# Fitting a helical minibinder to RsfS

How do you cover a greasy patch when charged groups crowd its edges? That is the problem posed by this site on the ribosomal silencing factor RsfS from Alphaproteobacteria, where aromatic and aliphatic side chains lie among acidic, basic and polar ones.

Target sequence: MSVKNKTSSTRGAFLKVICKVLDDNKAIDVTVIDLVDKTSFSDHMIVASGTSQRHLLALGDYVQKTAHKLGHTYVRIEGKENGADWILVDLGNLIVHLFRPETRQLYDLENMWSTPLLVARRG

Starting binder, with 67 residues and two helices facing the target: PSLEEARERYLRAQERVREQRERARRERDEEESERLWKELMGLYRELFAEGLALRRAMREEERRRRQ

Computed backbone of the complex, before any changes:
Amino acid sequence: MSVKNKTSSTRGAFLKVICKVLDDNKAIDVTVIDLVDKTSFSDHMIVASGTSQRHLLALGDYVQKTAHKLGHTYVRIEGKENGADWILVDLGNLIVHLFRPETRQLYDLENMWSTPLLVARRG
Amino acid sequence: PSLEEARERYLRAQERVREQRERARRERDEEESERLWKELMGLYRELFAEGLALRRAMREEERRRRQ
């Protein structure tokens, strides 16, 4: 993995823009989870809530459009079907989870990586 | 399950997500890529379930220590 100015500051700027588009479109409780050194599959996760199935779908579309505008050509959206109470937007090193509030509370992802035992240090 | 067993299952679920994401990102065939990405939702669901189970095991272990 090479160290580039673009890589480090671009990831921070990308995170901020994605958080802003979610906030501007009335996503609730937009939270960034730092996964570096905590998991093996991604660097950051954003968790946010929407008020309805339609709102979740719109938030996912906004994230996708924003990522494309920023030159991020690989964007994957899943969970749009069958009463969407959970939308996954996979942007590679950033994963966005959009939940209805009750589903978000059920999974409690913010706390999944914050406890000492879940940080996967030395078990 | 014991706390250690719950932790190991959780870590395996993380690795399954990592592997599936890598496979899906590398896949060149559109139909196969689509299938791999759809399966990933199930793997995330399993990961989240193992995370909840791990936190339950942690609370149970803490309870035992208070006796």

All structures and outcomes here are computed, and none has been tested in the laboratory. Each mutant is made from the best design so far, the incumbent, and compared with it. Mutations are always in the binder, and the residues they touch belong to the target.

## Arg21→Asn + Gly51→Gln

Problem: Arg21 forms a salt bridge with the target's Asp90 and hydrogen-bonds to the backbone of Phe41 and Gly92. Gly51 grazes Met112. What do two amides do here?

Solution: Predicted affinity falls, and no reliable pose emerges. Asparagine lacks arginine's reach and charge, though glutamine might also crowd the interface.

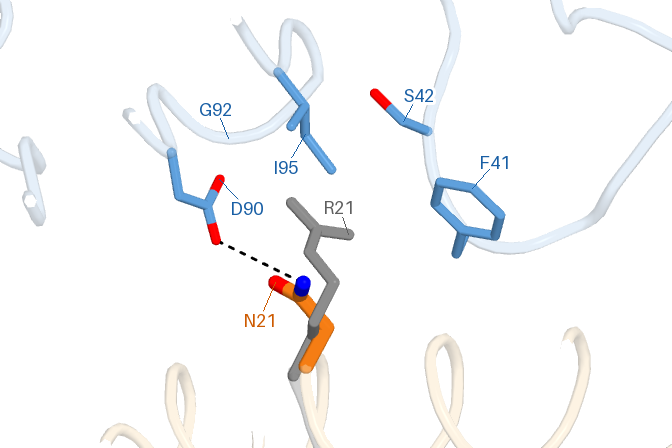
Arg21→Asn near the target's Phe41, Asp90 and Gly92, with the old side chain gray, the new one orange and target residues blue. The close-ups each come from a single predicted structure, whose polar contacts are dashed; only those that persist from model to model count as bonds in the text.

## Tyr10→Leu + Glu34→Trp

Problem: Tyr10 rests on Met112 and Leu118 and hydrogen-bonds to Trp113. Glu34 pairs with Arg76, close to the like-charged Glu78. Can nonpolar replacements serve?

Solution: The mutant scores below the incumbent, with an uncertain pose. Neither new side chain can reproduce its predecessor's polar interaction, and either loss could matter.

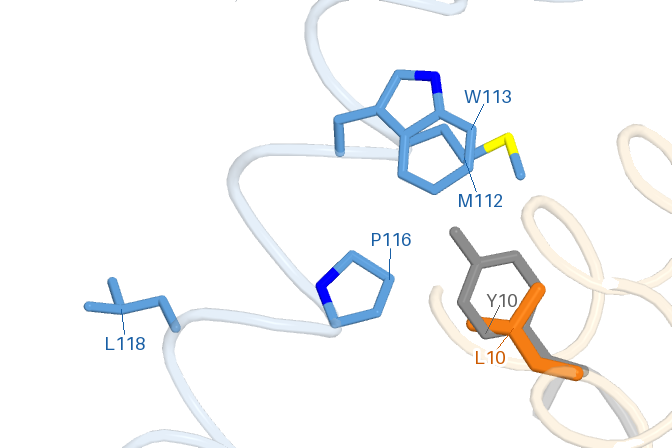
Tyr10→Leu beside the target's Met112, Trp113 and Leu118.

## Tyr10→Leu + Ala24→Ile

Problem: Tyr10 again gives up its ring, while Ala24 has no lasting target contact. What happens with this pairing?

Solution: Predicted affinity holds level, and the incumbent stays. Leu10 keeps only the Met112 contact, and Ile24 finds no steady partner. Leucine seems tolerable, which points to Glu34→Trp as the previous mutant's trouble.

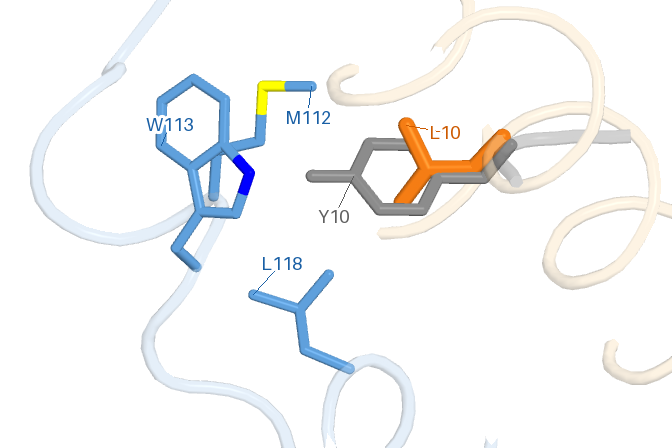
Tyr10→Leu with the target's Met112, Trp113 and Leu118.

## Arg45→Tyr + Phe48→Ile

Problem: Arg45 lies against Trp86. Phe48 touches Trp86, His97, Tyr107, Leu109 and Met112. Can an aromatic ring move one helical turn?

Solution: The mutant is predicted to bind far more weakly and has no dependable pose. Isoleucine probably cannot fill the space of the ring at 48, although Tyr45 may share the blame.

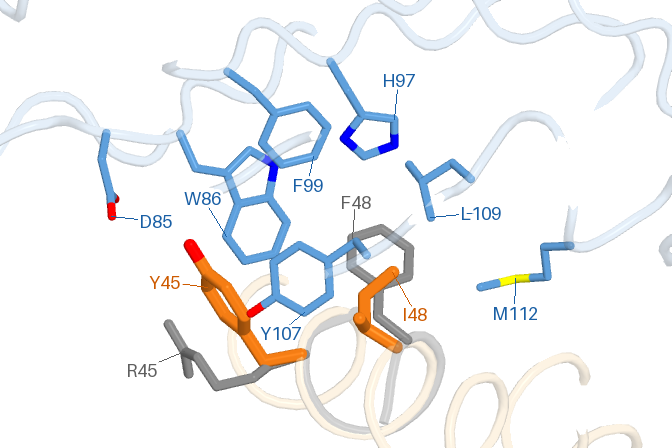
Phe48→Ile + Arg45→Tyr, laid onto the earlier pose, near the target's Trp86, His97 and Tyr107.

## Ala24→Lys + Glu34→Lys + Leu40→Val

Problem: Ala24 makes no steady contact, Glu34 pairs with Arg76, and Leu40 skims Asp90. How does added positive charge fare?

Solution: Predicted affinity falls sharply, and the binder cannot be placed with confidence. Lys34 would turn attraction to Arg76 into repulsion, a plausible cause among three changes.

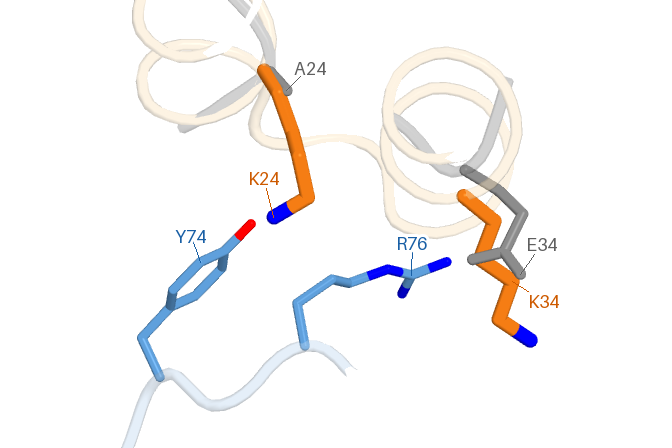
Ala24→Lys + Glu34→Lys, laid onto the earlier pose, near the target's Tyr74 and Arg76.

## Leu40→His + Tyr44→Pro + Arg55→Asn

Problem: Leu40 skims Asp90, Tyr44 covers Trp86, Leu88 and His97, and Arg55 hydrogen-bonds to the backbone of Tyr107 and Asp108. How does the second helix respond?

Solution: By the model, this mutant is much less likely to bind, and its pose is unresolved. Proline removes a central ring and probably disrupts the helix, while asparagine may fall short of Arg55's partners.

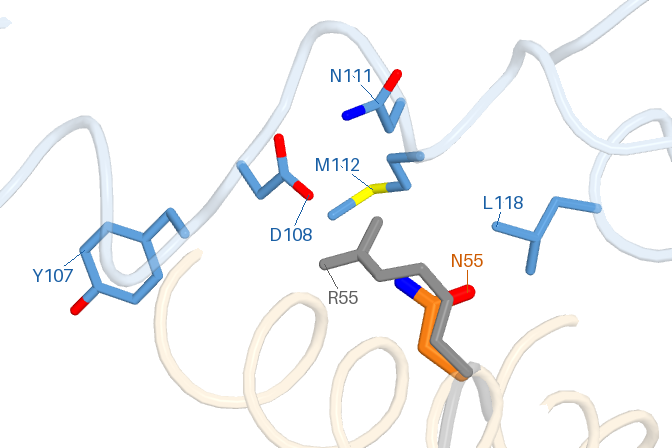
Arg55→Asn, laid onto the earlier pose, near the target's Tyr107 and Asp108.

## Gln14→Met + Glu15→Asp

Problem: Gln14 leans on Thr39, and Glu15 has no regular partner. What comes of a greasier side chain and a shorter acid?

Solution: The mutant scores alongside the incumbent, which is retained. Met14 touches Phe41 as well as Thr39, and Asp15 brushes Ser40, with no apparent net benefit.

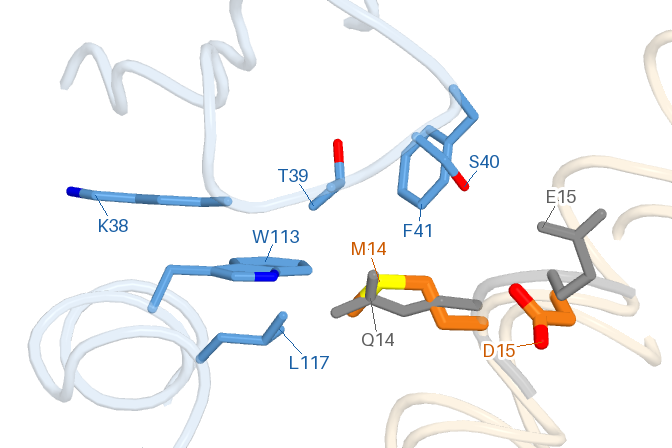
Gln14→Met + Glu15→Asp beside the target's Thr39, Ser40 and Phe41.

## Arg7→Gln + Met41→Arg

Problem: Arg7 sits near the target's Arg122. Met41 contacts Glu78, Trp86 and Leu88. Does it matter where the binder carries a positive charge?

Solution: Predicted affinity rises, and this mutant becomes the incumbent. Gln7 meets Leu117 and Leu118, hydrogen-bonding to the latter's backbone. Arg41 keeps methionine's contacts, adds Gly79 and bonds to the Trp86 backbone. Both relieving repulsion and bringing a cation toward acidic residues may help.

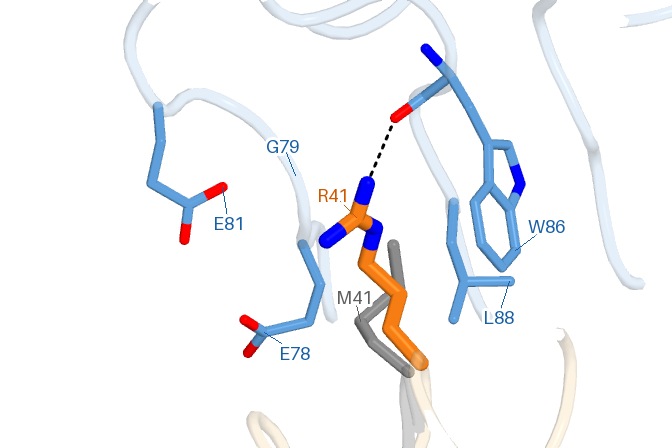
Met41→Arg among the target's Glu78, Gly79, Glu81, Trp86 and Leu88.

## Tyr44→Phe + Leu47→Phe

Problem: Tyr44 now touches the target's Phe41, Trp86, Leu88, Ile95 and His97. Leu47 meets Phe41, Met112 and Trp113. How do two phenylalanines fit?

Solution: The pair is predicted to stabilize the complex and is carried forward. Phe44 keeps the same neighbors, while Phe47 touches Phe41 and Trp113. The contacts alone do not explain the gain, but shedding a hydroxyl may suit this largely nonpolar patch.

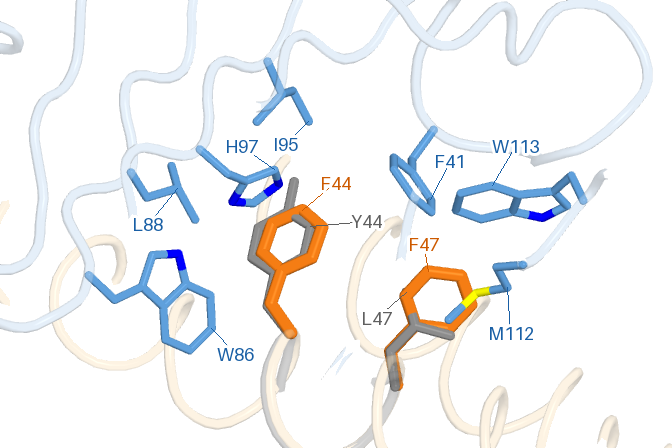
Tyr44→Phe + Leu47→Phe against the target's Phe41, Trp86, Leu88 and Trp113.

## Gln14→Glu + Glu15→Ser

Problem: Gln14 touches Thr39 and Phe41 and bonds to the Ser40 backbone, while Glu15 grazes Ser40. What if the acid shifts by one position?

Solution: Predicted affinity is essentially unchanged, so the incumbent remains. Glu14 keeps those contacts and adds a hydrogen bond to Ser40, while Ser15 loses touch. The extra bond may merely replace one with water.

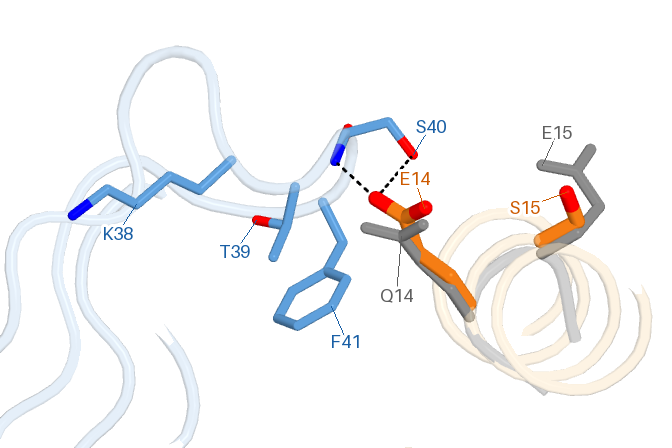
Gln14→Glu + Glu15→Ser near the target's Thr39, Ser40 and Phe41.

## Lys38→Arg + Leu52→Asn

Problem: The binder's Lys38 only just reaches Glu78, and Leu52 rests on Tyr107. What follows from a different cation and a small amide?

Solution: The mutant is predicted to bind more tightly and takes over as incumbent. Arg38 remains marginal, whereas Asn52 hydrogen-bonds to the Tyr107 backbone. Satisfying exposed backbone is the likelier explanation, though neither mutation is tried alone.

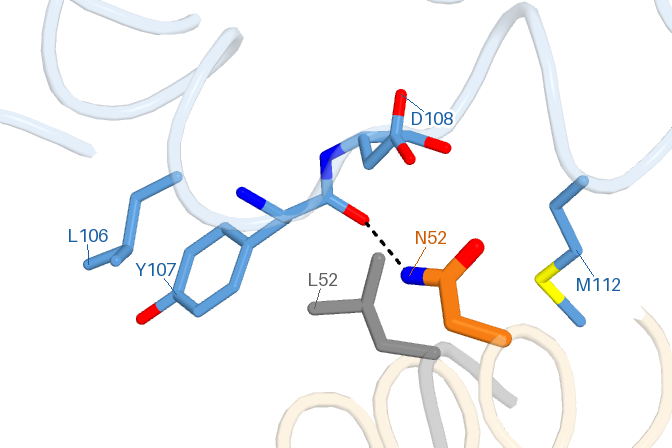
Leu52→Asn beside the target's Leu106, Tyr107, Asp108 and Met112.

## Gln14→Arg + Leu54→Tyr + Arg59→Glu

Problem: Gln14 lies along the target's loop from Thr39 to Phe41, Leu54 touches Leu117, and Arg59 has no steady partner. How do these peripheral changes add up?

Solution: The mutant scores above the incumbent and replaces it. Arg14 keeps Thr39 and Phe41 and bonds to the backbone of the target's Lys38. Tyr54 stays on Leu117, and Glu59 brushes Ser114 and Thr115. Asn52 also gains bonds to the Asp108 and Met112 backbone, so the benefit may be distributed.

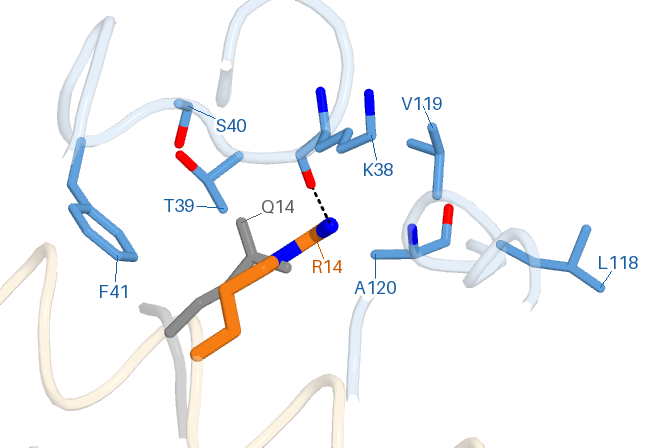
Gln14→Arg along the target's Lys38, Thr39, Ser40 and Phe41.

## Tyr10→His + Glu59→Gln

Problem: Tyr10 now lies on Met112 and Leu117, and Glu59 lightly touches Ser114 and Thr115. What do a smaller ring and a neutral amide bring?

Solution: Predicted affinity falls. His10 retains only Met112, and Gln59 drifts out of contact. Since leucine was tolerated at 10, histidine's polarity may matter more than its size, or the lost charge at 59 may be responsible.

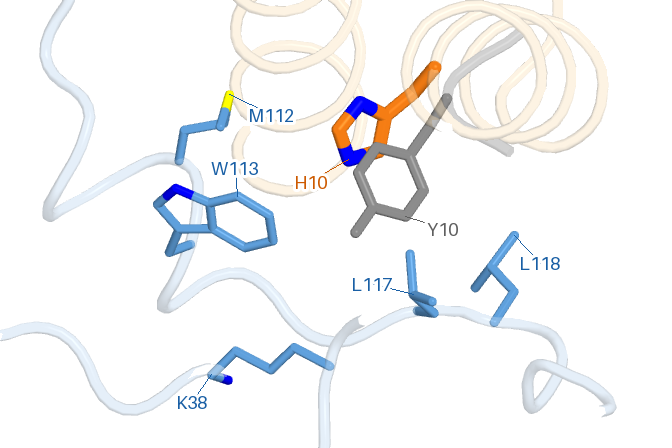
Tyr10→His near the target's Met112, Trp113 and Leu117.

## Val17→Met + Trp37→Glu

Problem: Val17 sits on the target's Phe41. Trp37 spans Tyr74, Arg76, Glu78 and Asp90. Can an acid take the indole's place while position 17 grows?

Solution: The changes are predicted to destabilize the complex severely, leaving no trustworthy pose. Glu37 would lose a broad packing surface and approach two target acids, probably outweighing any attraction to Arg76. Met17 may contribute too.

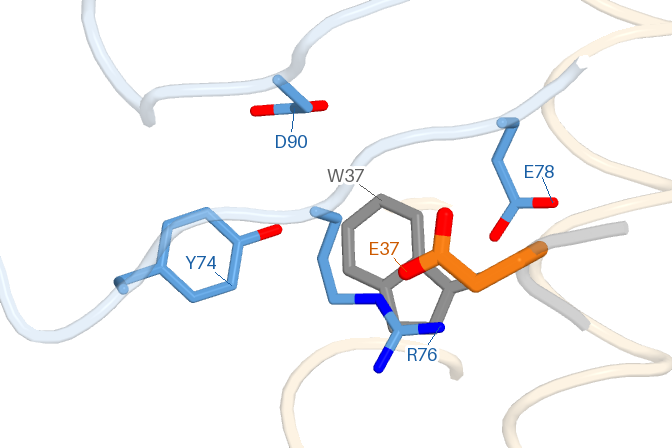
Trp37→Glu, laid onto the earlier pose, near the target's Tyr74, Arg76, Glu78 and Asp90.

## Arg25→Lys + Glu34→Pro

Problem: Arg25 lies on Tyr74 and forms a salt bridge with Asp90. Glu34 now scarcely reaches Arg76. How much do these positions matter?

Solution: The mutant scores far below the incumbent. Lys25 keeps Tyr74 but loses the salt bridge, and Pro34 makes no lasting contact. Proline may distort the second helix, where Asn52 also loses its bonds to Asp108 and Met112.

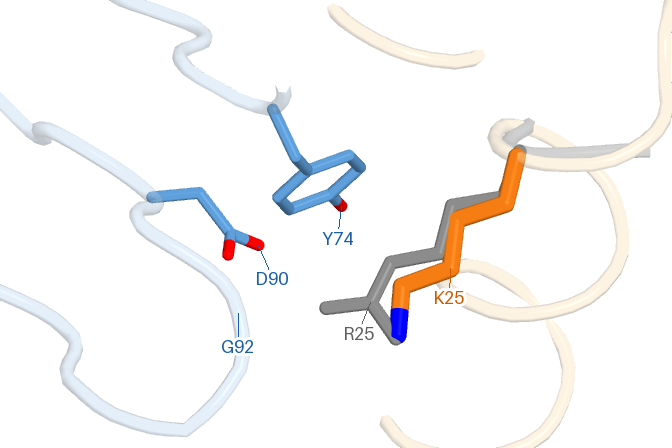
Arg25→Lys near the target's Tyr74, Asp90 and Gly92.

## Arg14→Trp + Arg55→Val

Problem: Arg14 bonds to the target's Lys38 backbone. Arg55 now pairs with Asp108, bonds to the Asn111 backbone and touches Met112. Can hydrophobic packing substitute?

Solution: The mutant is predicted to bind much more weakly. Trp14 moves to Leu35 and Asp43, and Val55 touches only Leu117. The binder's Val17 and Arg21 also lose contacts with Phe41, suggesting that the first helix shifts as the polar links disappear.

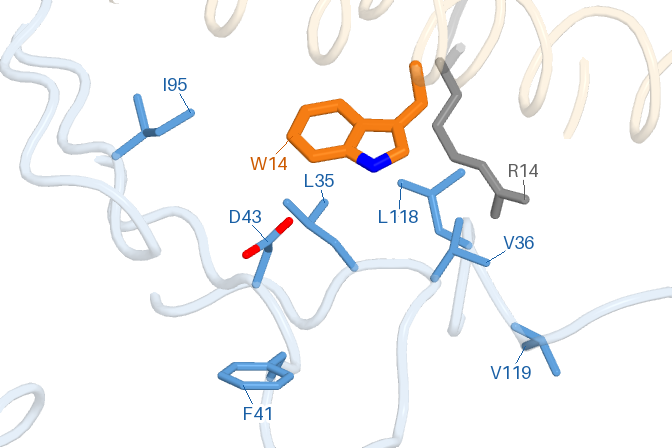
Arg14→Trp near the target's Leu35, Phe41 and Asp43.

## Glu34→Ser + Arg41→Tyr

Problem: Glu34 grazes Arg76. Arg41 lies across Glu78, Gly79, Trp86 and Leu88 and now pairs with Glu81. What happens when both become neutral?

Solution: By the model, the mutant is less likely to bind. Tyr41 keeps the packing and the Trp86 backbone bond but loses the salt bridge, suggesting that charge matters here. Ser34, only brushing Arg76 and Glu78, could also cost something.

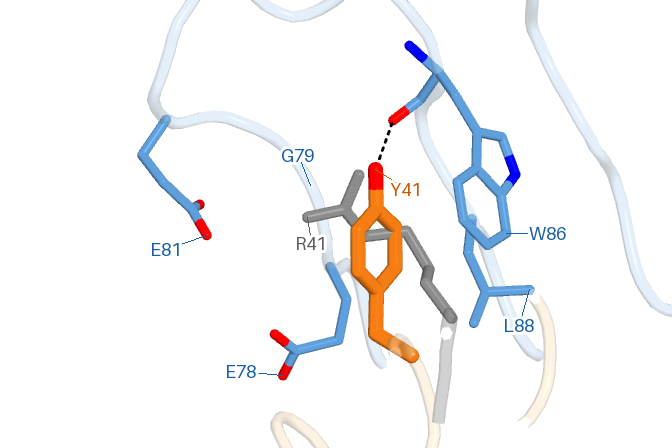
Arg41→Tyr among the target's Glu78, Glu81, Trp86 and Leu88.

## Gln7→Met + Phe44→Leu

Problem: Gln7 touches Leu118. Phe44 contacts the target's Phe41, Trp86, Leu88, Ile95 and His97. How do aliphatic side chains compare?

Solution: Predicted affinity falls. Met7 reaches both Leu117 and Leu118, but Leu44 keeps only Trp86. Leucine probably leaves the central patch underfilled.

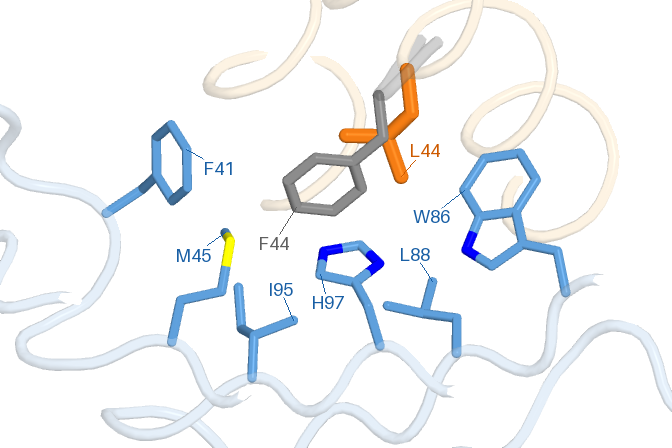
Phe44→Leu amid the target's Phe41, Trp86, Leu88, Ile95 and His97.

## Arg14→Tyr + Trp37→Phe + Arg55→Phe

Problem: Arg14 and Arg55 make polar links to Lys38, Asp108 and Asn111, while Trp37 covers Tyr74, Arg76, Glu78 and Asp90. Do six-membered rings suit these positions?

Solution: The mutant scores below the incumbent. Tyr14 moves to Leu35 and Leu117, and Phe37 trades Tyr74 for Ile77 and Leu88. Phe55 packs against Asn111, Met112 and Thr115 without polar bonds. New packing apparently fails to repay the lost interactions.

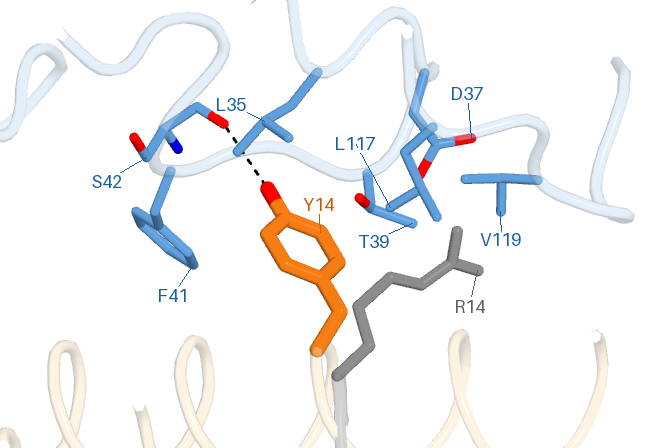
Arg14→Tyr near the target's Leu35, Thr39, Phe41 and Leu117.

## What this target wants

The best design is the incumbent established by Gln14→Arg + Leu54→Tyr + Arg59→Glu. It also carries Gln7, Arg38, Arg41, Phe44, Phe47 and Asn52. It is predicted to bind far more tightly than the start, with a confidently modelled interface.

Final sequence: PSLEEAQERYLRARERVREQRERARRERDEEESERLWRELRGLFREFFAEGNAYRRAMEEEERRRRQ

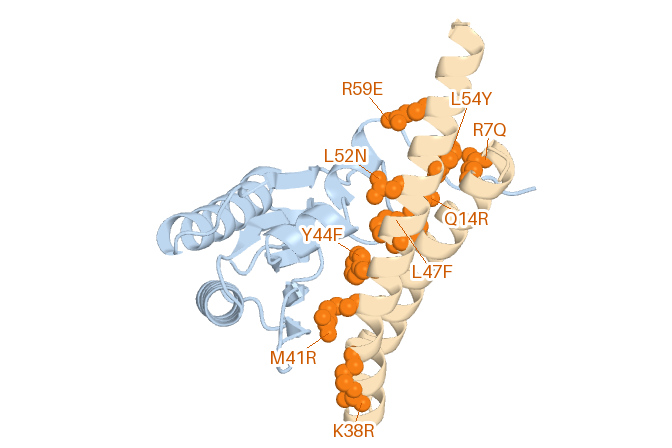
The whole final complex, with the target pale blue, the binder pale orange and side chains that differ from the start as orange spheres.

Because mutations came in groups, each position's role is an inference. The predictions favor an aromatic center: binder Phe44, Phe47 and Phe48 covering the target's Phe41, Trp86, Leu88, Tyr107 and Trp113, with binder Trp37 alongside over Arg76.

Around that center, they favor arginines at binder positions 21 and 25 for the target's Asp90, at 41 for Glu81 and at 55 for Asp108. Exposed target backbone appears well served by the binder's Arg14 and Asn52, and the target's Met112 and Leu117 by tyrosines at 10 and 54.

They disfavor shrinking the rings at 44 and 48, putting proline in the second helix, and swapping the arginines at 14 and 55 for hydrophobic residues. An acid at 37 and a cation at 7 also look best avoided, as does replacing Glu34, since every mutant that does so scores lower.